# Side-chain substitutions in a minibinder against an RNA 2',3'-cyclic phosphodiesterase

His131 stood out in the binding site on this target, the RNA 2',3'-cyclic phosphodiesterase from the Parcubacteria group, as part of a His-x-Thr motif echoed at His43. Aromatic rings and basic side chains lined much of the remaining site.

Target sequence: MNSKRLFIALNLPTEAKAELVRLIDDLRTGRTGVKWCQEENLHLTLHFLGYMGDDQADQVKLLAQSLSGKFGQIQFNFGYLGGFPNLARPRVIFVEFEQIGSKSIYKLQQLLGQGLAKLNLAVDQRPWQSHITLGRVKDYSRAPVKIAKKNLNISQKHFVISTFDLMESQLKPTGAEYFKVASYNL

Starting minibinder, 94 residues: MKKKDYKELKKLAKKLIKVAKKVLKNKEYDKKLDKEFNKLKEALAEELKKYAKNEYEIYQFIFYLGKELQFGQVEMDDFQDAIEDYLRELKKAQ

Folding the sequences together gives this model.
């Protein structure tokens, strides 16, 4: 059995992850009931794929290759803090990903979704929201009851991403571990 | 919220959690199981909107959490706890 749990994502550059780690460190104070994402796991998910065998994974790689080189580098910054279901009592704490000058990342996500649907793979039909998960609340008695909405614009710095990646997730007792399977130029 | 209504929400949530466990254990994509999971997520969201003011937040919560579970971004225990906690908080607000 060679099934792998796969997803397609943008991995953040080192300096962008460093800024998110600083934000997490600020949020961590007084919130020991939150499981915060490790620096190496910070990413923007484009599509959740689920378990796939080698043949399905190869089809996804061909799809991704067909879209490689068509978008160019993406400039971005971080937007507001958010939460699912909301900031008053979030289960998931996230920050918005905001592309600068274009919305081509939405086109990439859409075209990937269309290709996945042609391969008879699961595709979420609801509007995609670009966000980066920072943490997940495990114990509300030891976590923020409320997170004030803040503009996290790191106005002195914009970041650049040059690739989108096919990723594997392995769930361990200590948490999820992510591995890059393949990388494609934007 | 009536005691009967809360029991019905809990039954629906239990059905969703049962199907979610099957989705997580399945080693390959199963279109029929995926449709059942989505149908239960929608059914739960529809029932929940009768008691909550912000329908968008309910749909985003249920579907995003379900997607994260389905594709390995969140653990089963976290998914179950999140759903059960949401139901408890909703009941308390009534």
């Amino acid at each position: 059995m060679n099934s792998k749990r796969l997803f397609i994502a943008l991995n953040l550059p080192t300096e962008a992850k460093a800024e998110l780690v600083r934000l997490i460190d600020d949020l961590r104070t007084g919130r020991t009931g939150v499981k915060w994402c490790q620096e190496e796991n910070l990413h923007l998910t484009l599509h959740f794929l689920g378990y796939m065998g080698d043949d399905q994974a190869d089809q996804v790689k061909l799809l991704a290759q067909s879209l490689s080189g068509k978008f160019g580098q993406i400039q971005f910054n971080f937007g507001y803090l958010g939460g699912f279901p909301n900031l008053a009592r979030p289960r998931v704490i996230f920050v918005e990903f905001e592309q600068i000058g274009s919305k081509s990342i939405y086109k990439l996500q859409q075209l990937l979704g269309q290709g996945l649907a042609k391969l008879n793979l699961a595709v979420d039909q609801r509007p995609w929201q670009s966000h980066i998960t920072l943490g997940r609340v495990k114990d509300y008695s030891r976590a923020p009851v409320k997170i004030a909405k803040k503009n996290l614009n790191i106005s002195q710095k914009h970041f650049v991403i040059s690739t989108f990646d096919l990723m594997e997730s392995q769930l361990k007792p200590t948490g999820a571990e992510y591995f890059k399977v393949a990388s494609y130029n934007l | 919220m009536k005691k009967k209504d809360y029991k019905e929400l809990k039954k629906l949530a239990k059905k969703l959690i049962k199907v979610a466990k099957k989705v997580l254990k399945n080693k390959e994509y199963d279109k029929k199981l995926d449709k059942e999971f989505n149908k239960l997520k929608e059914a739960l969201a529809e029932e929940l909107k009768k008691y909550a003011k912000n329908e968008y937040e309910i749909y985003q919560f249920i579907f995003y959490l379900g997607k994260e579970l389905q594709f390995g971004q969140v653990e089963m225990d976290d998914f179950q706890d999140a759903i059960e906690d949401y139901l408890r908080e909703l009941k308390k607000a009534q």

All structures and effects on binding were computer predictions, not measurements. Each candidate was built from and compared with the parent sequence, the best design up to that point.

## 1. D34Q/Q73S

Binder Asp34, in helix 2, grazed target Ala122, while binder loop residue Gln73 lay against target Tyr178 and hydrogen-bonded to it. The candidate scored above the starting design and became the parent sequence. Gln34 remained peripheral, Ser73 rested against target Arg136, and binder Lys31 gained a hydrogen bond to target Asn120. A shorter loop residue may have fitted better, but neither substitution was tested alone.

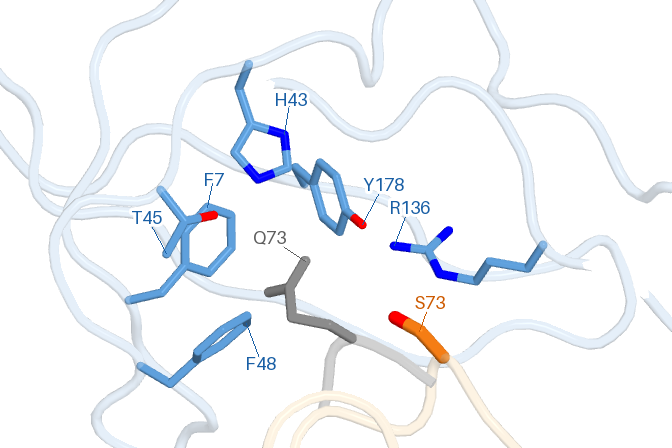
Q73S, with the old side chain in gray, the new one in orange, and target residues including Arg136 and Tyr178 in blue. Only one of the repeated predictions is pictured each time, with dashes for its possible hydrogen bonds; only those that persist from model to model count as bonds in the text.

## 2. K31E/E68R/A82F

Binder Lys31 (helix 2) hydrogen-bonded to target Asn120, Glu68 (helix 3) formed a salt bridge with target Arg136, and Ala82 (helix 4) touched target Arg91. This combination was expected to be a far weaker binder. No reliable pose emerged, so contacts could not separate the effects of the charge reversals from that of the added bulk.

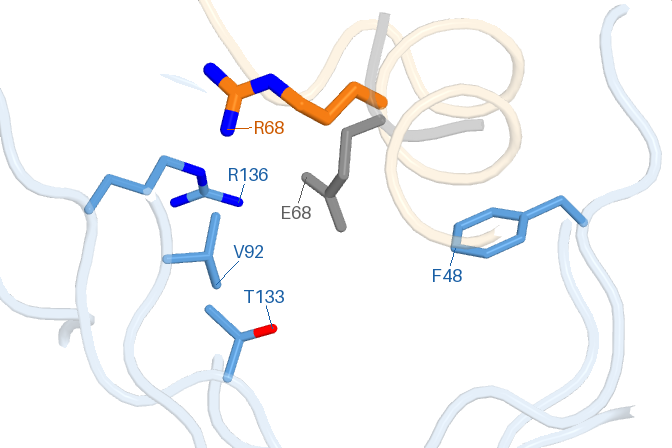
E68R beside target Phe48, Val92, Thr133 and Arg136.

## 3. E57Y/E68R

In binder helix 3, Glu57 lay against target Pro85 and Asn86, and Glu68 paired with target Arg136. The candidate scored far below the parent sequence. Tyr57 contacted target Phe84 and Pro85, while Arg68 met target Phe48 and hydrogen-bonded to target Tyr178. A positive charge near target Arg136 was plausibly unfavorable, although its effect was not isolated.

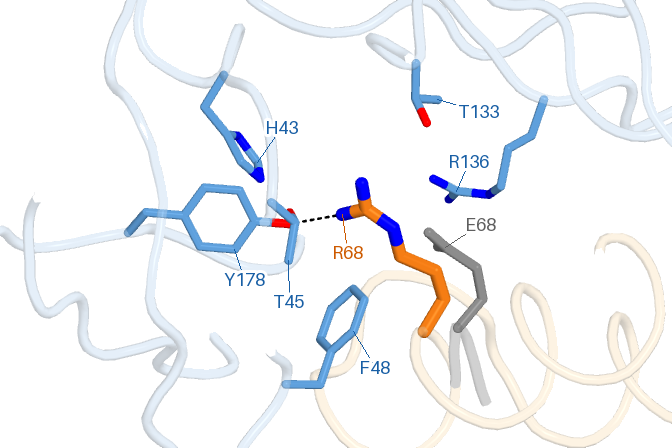
E68R among target residues including Phe48, Arg136 and Tyr178.

## 4. F61I

The ring of binder Phe61, in helix 3, sat against target Phe84 and Pro85. With isoleucine there, the design was expected to be a weaker binder. Ile61 reached only the proline, suggesting that a branched aliphatic side chain could not replace the contact between aromatic rings. Binder Tyr29 and Lys31 also lost hydrogen bonds to the target.

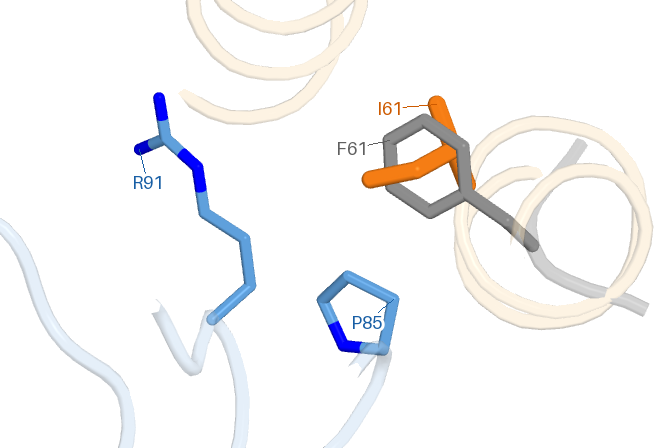
F61I near target Pro85 and Arg91, with the old binder superimposed on the new pose.

## 5. K27I/F71W

Binder loop residue Lys27 leaned on target Tyr51. Binder Phe71, in helix 3, contacted target Phe7 and Phe48, and its backbone hydrogen-bonded to target Arg5. Together the substitutions scored below the parent sequence. Ile27 only brushed the tyrosine, and Trp71 lay against target Arg5, Phe48 and Ser169 but no longer Phe7. The indole may have been too large, though either change could have been responsible.

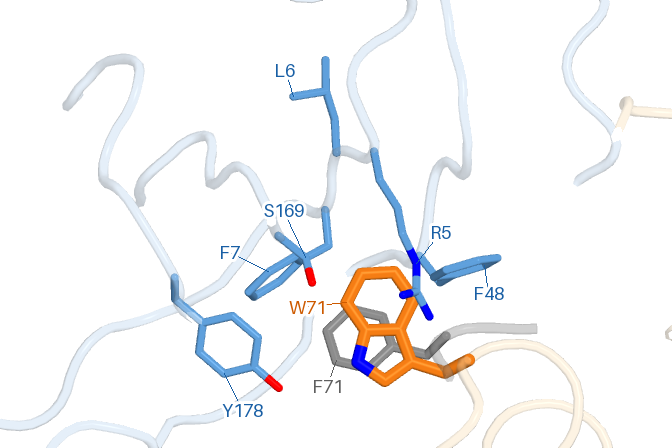
F71W with target residues including Arg5, Phe7, Phe48 and Ser169.

## 6. F63N

Phe63, in binder helix 3, covered target Asp124 and Arg126. A weaker binder was expected from its replacement. Asn63 hydrogen-bonded to the arginine but lost the aspartate, and binder Lys41 came close to the like-charged target Arg126. The new hydrogen bond probably did not repay the loss of a broad aromatic surface.

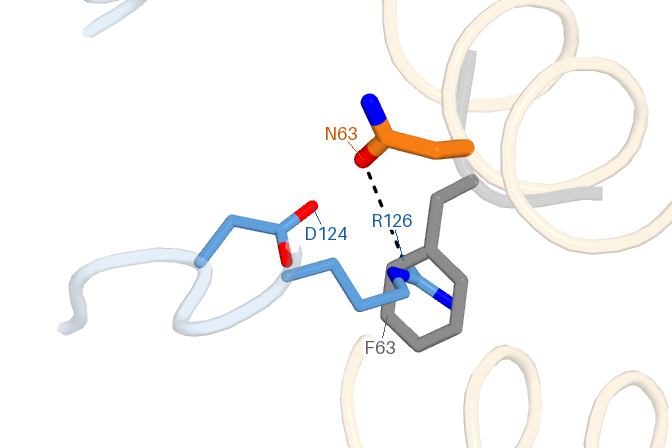
F63N next to target Asp124 and Arg126.

## 7. F71V

Binder Phe71, which touched target Phe7 and Phe48 and made a backbone hydrogen bond to target Arg5, was now changed alone. Valine scored above the parent sequence and was carried forward. Val71 kept both phenylalanine contacts, added target Tyr178, and hydrogen-bonded through its backbone to target Ser169. Binder Tyr64 gained hydrogen bonds to the backbone of target His131 and Thr133, while binder Glu68 lost its salt bridge. The compact side chain seemingly let helix 3 settle more closely into the site.

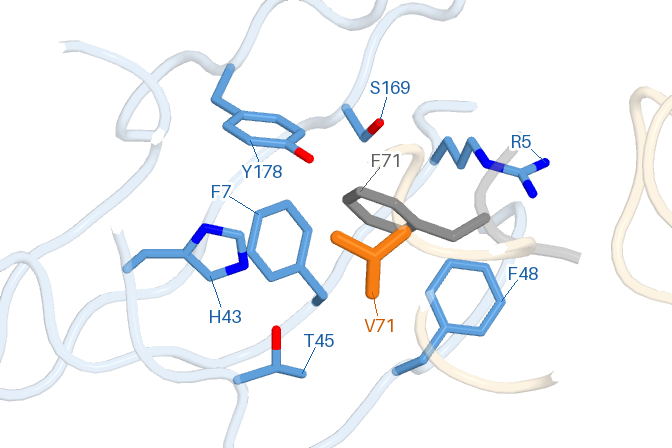
F71V among target residues including Phe7, Phe48, Ser169 and Tyr178.

## 8. Y29V/F61W/D85W

Binder loop residue Tyr29 touched target Met52 and Leu121 and hydrogen-bonded to the target backbone at Tyr51 and Ala122. Binder Phe61 contacted target Phe84 and Pro85, and Asp85 (helix 4) paired with target Arg89. The result scored far below the parent sequence. It could not be placed on the target with confidence, leaving no contacts to explain the drop.

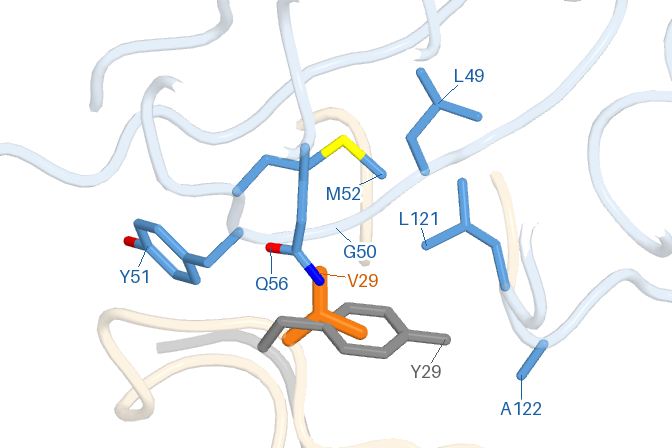
Y29V with target residues including Tyr51, Met52, Leu121 and Ala122.

## 9. D85N

Binder Asp85, the salt-bridge partner of target Arg89, was exchanged for its neutral amide. This candidate was expected to be a weaker binder. Asn85 hydrogen-bonded to target Arg91 and touched target Tyr140, but the salt bridge was gone. Since the side chains were similar in size, losing negative charge beside these arginines was the likely cost.

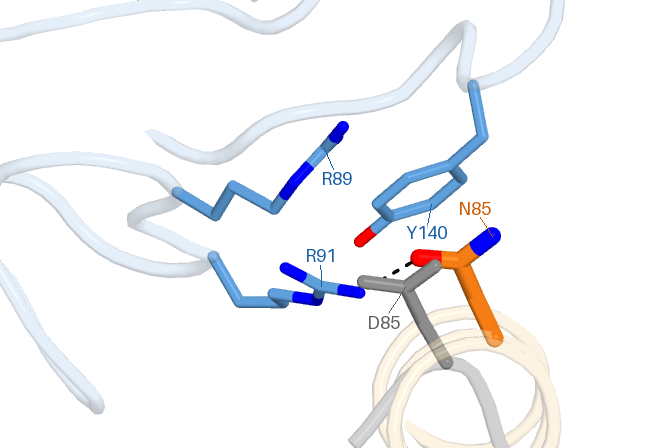
D85N beside target Arg89, Arg91 and Tyr140.

## 10. K31M/D77R/A82E

Binder Lys31 hydrogen-bonded to target Asn120 and touched target Ala122. In binder helix 4, Asp77 paired with target Lys138 and Ala82 met target Arg91. The triple substitution scored far below the parent sequence. Met31 lost the hydrogen bond and Arg77 found no lasting partner, although Glu82 formed a salt bridge with target Arg91. Reversing a charge near target Lys138 may have contributed.

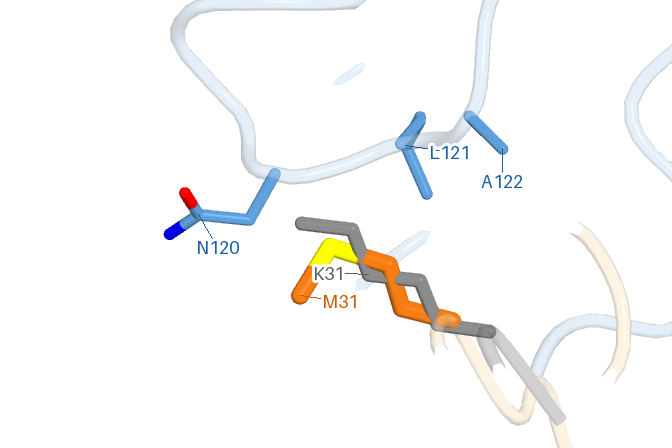
K31M alongside target Asn120, Leu121 and Ala122.

## 11. Y29S/D78N

Binder Tyr29 spanned target Tyr51, Met52, Leu121 and Ala122, while Asp78, in binder helix 4, formed salt bridges with target Arg136 and Lys138. The expectation was a much weaker binder. Ser29 held only a hydrogen bond to the backbone of target Tyr51, and Asn78 scarcely reached target Lys138, which also lost binder Glu75 and Asp77 as partners. Reduced packing and lost charge pairing were both plausible causes.

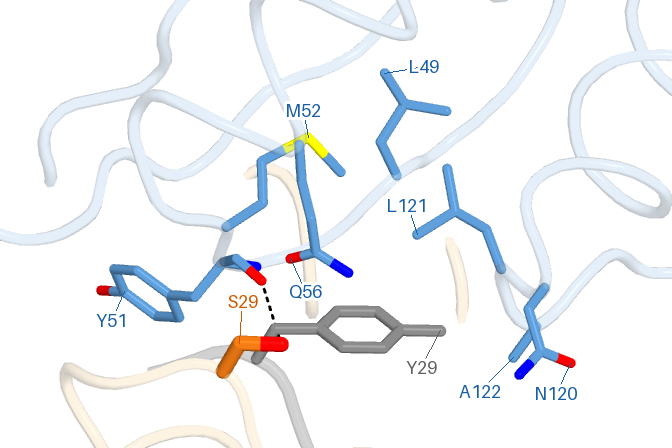
Y29S near target residues including Tyr51, Met52 and Leu121.

## 12. Q70Y/D85E

Gln70, in binder helix 3, rested on target Phe48 with a backbone hydrogen bond to target Arg5, and binder Asp85 paired with target Arg89. This pair scored far below the parent sequence. Tyr70 preserved its predecessor's contacts, and Glu85 paired with both target Arg89 and Arg91, so the local contacts did not explain the result. Contacts lost by binder Tyr64 and Val71 hinted that helix 3 had shifted.

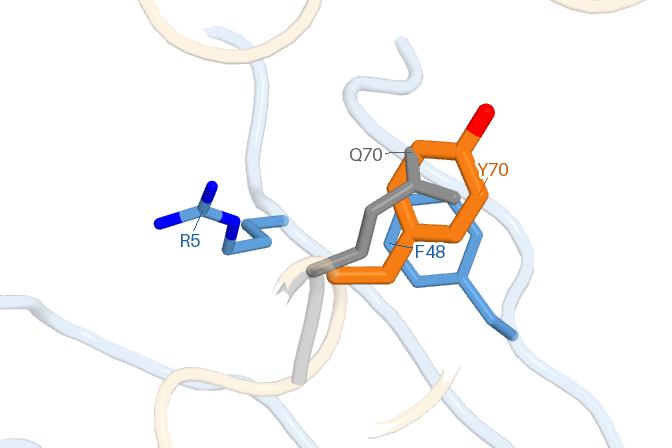
Q70Y with target Arg5 and Phe48.

## 13. Q60N/E68S/L69Q

Along binder helix 3, Gln60 contacted target Phe84 and Gln129, Glu68 hydrogen-bonded to target Thr133, and Leu69 grazed target Arg5. Changing all three was expected to give a far weaker binder. The pose was too uncertain to interpret. Shortening interface side chains and making a leucine polar could each have unsettled the helix.

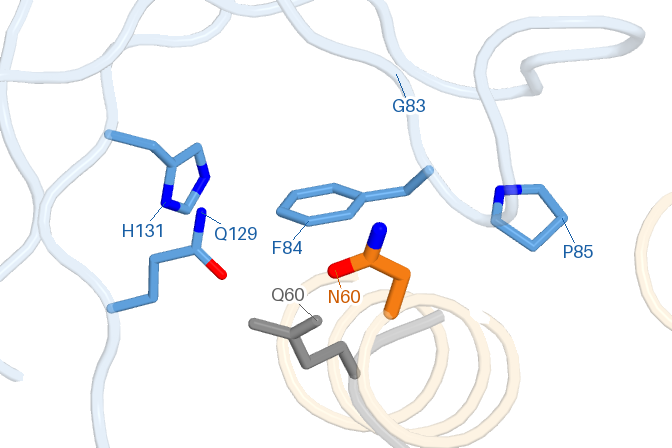
Q60N beside target residues including Phe84 and Gln129.

## 14. K31M/L65Y/D78Y

Binder Lys31 hydrogen-bonded to target Asn120, Leu65 (helix 3) just reached target Val92, and Asp78 paired with target Arg136 and Lys138. The candidate scored below the parent sequence. Met31 spread across target Asn120 to Ala122, Tyr65 met target Arg91 and Val92, and Tyr78 touched only target Lys138. The extra packing apparently did not offset the lost salt bridges and hydrogen bonds, though no single cause was isolated.

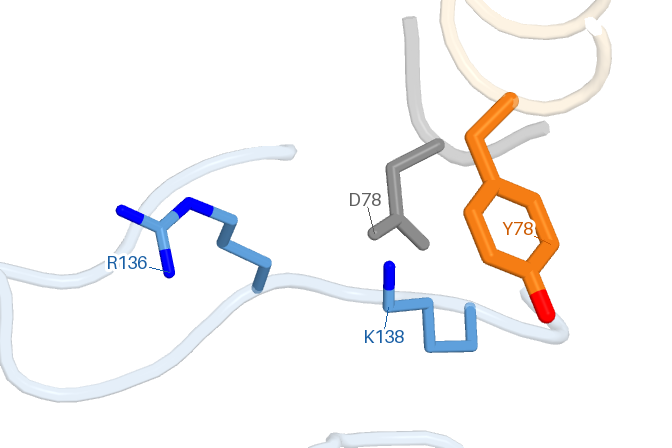
D78Y next to target Arg136 and Lys138.

## 15. E57Y/D81G/A82V

Binder Glu57 now only skimmed target Pro85 and Asn86. In binder helix 4, Asp81 brushed target Arg91 and Ala82 sat against it. This candidate was expected to be a stronger binder, and its substitutions were kept. Tyr57 had no persistent target contact, the Gly81 backbone hydrogen-bonded to target Arg91, and Val82 nestled against target Phe84, Pro85 and Arg91. Better filling of that patch may have helped, but so may the new polar contacts of binder Asn38, Lys41 and Tyr59.

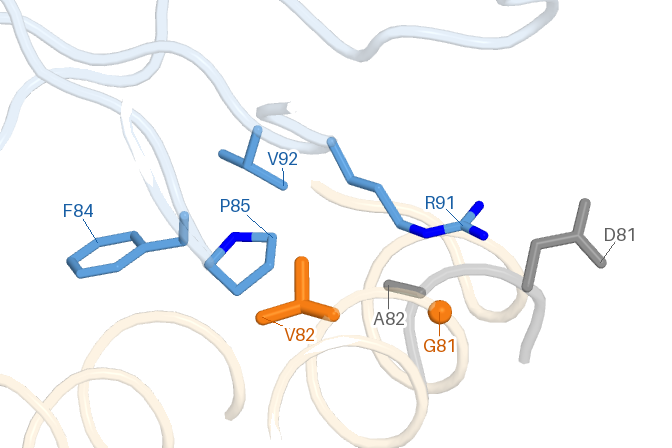
A82V and D81G with target Phe84, Pro85, Arg91 and Val92.

## The resulting design

Candidate 15 was the best overall, carrying D34Q/E57Y/F71V/Q73S/D81G/A82V. It scored far above the starting design, and its interface was predicted with confidence.

Final sequence: MKKKDYKELKKLAKKLIKVAKKVLKNKEYDKKLQKEFNKLKEALAEELKKYAKNEYYIYQFIFYLGKELQVGSVEMDDFQGVIEDYLRELKKAQ

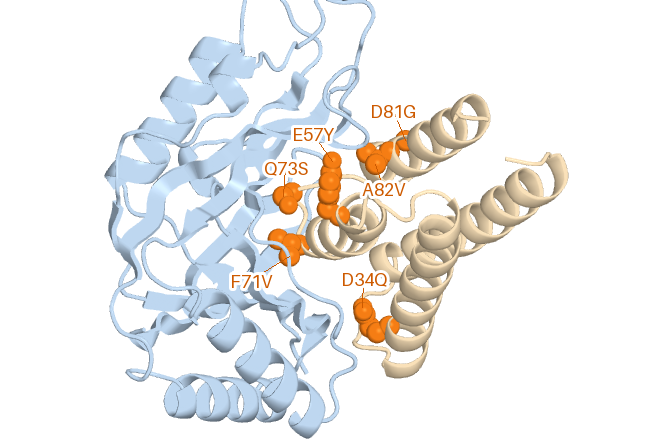
The whole final complex, with the target in pale blue, the binder in pale orange, and side chains differing from the start as orange spheres.

## What the predictions favored

Binder helix 3 carried the center of the interface. The predictions favored phenylalanine at binder position 61, against target Phe84, and at 63, against target Arg126, but a compact valine at 71 among target Phe7, Phe48 and Tyr178. Binder Tyr64, never varied, lay against target His131 and joined binder Glu68 in hydrogen-bonding to target Thr133.

Binder helix 4 met a basic surface, where the predictions favored aspartate at 85 and, less directly, at 77 and 78. On another flank, binder Tyr29 and Lys31 supplied packing and hydrogen bonds to target Asn120 through Ala122. Binder Ser73, Gly81 and Val82, all fairly small, were supported only in combination with other substitutions.

The clearest changes to avoid in the binder were removing the ring at 61 or 63 and neutralizing 85. Replacing Tyr29, Lys31 or Glu68, enlarging 71, or removing the acid at 77 or 78 also accompanied weaker predicted binding, though always alongside other changes.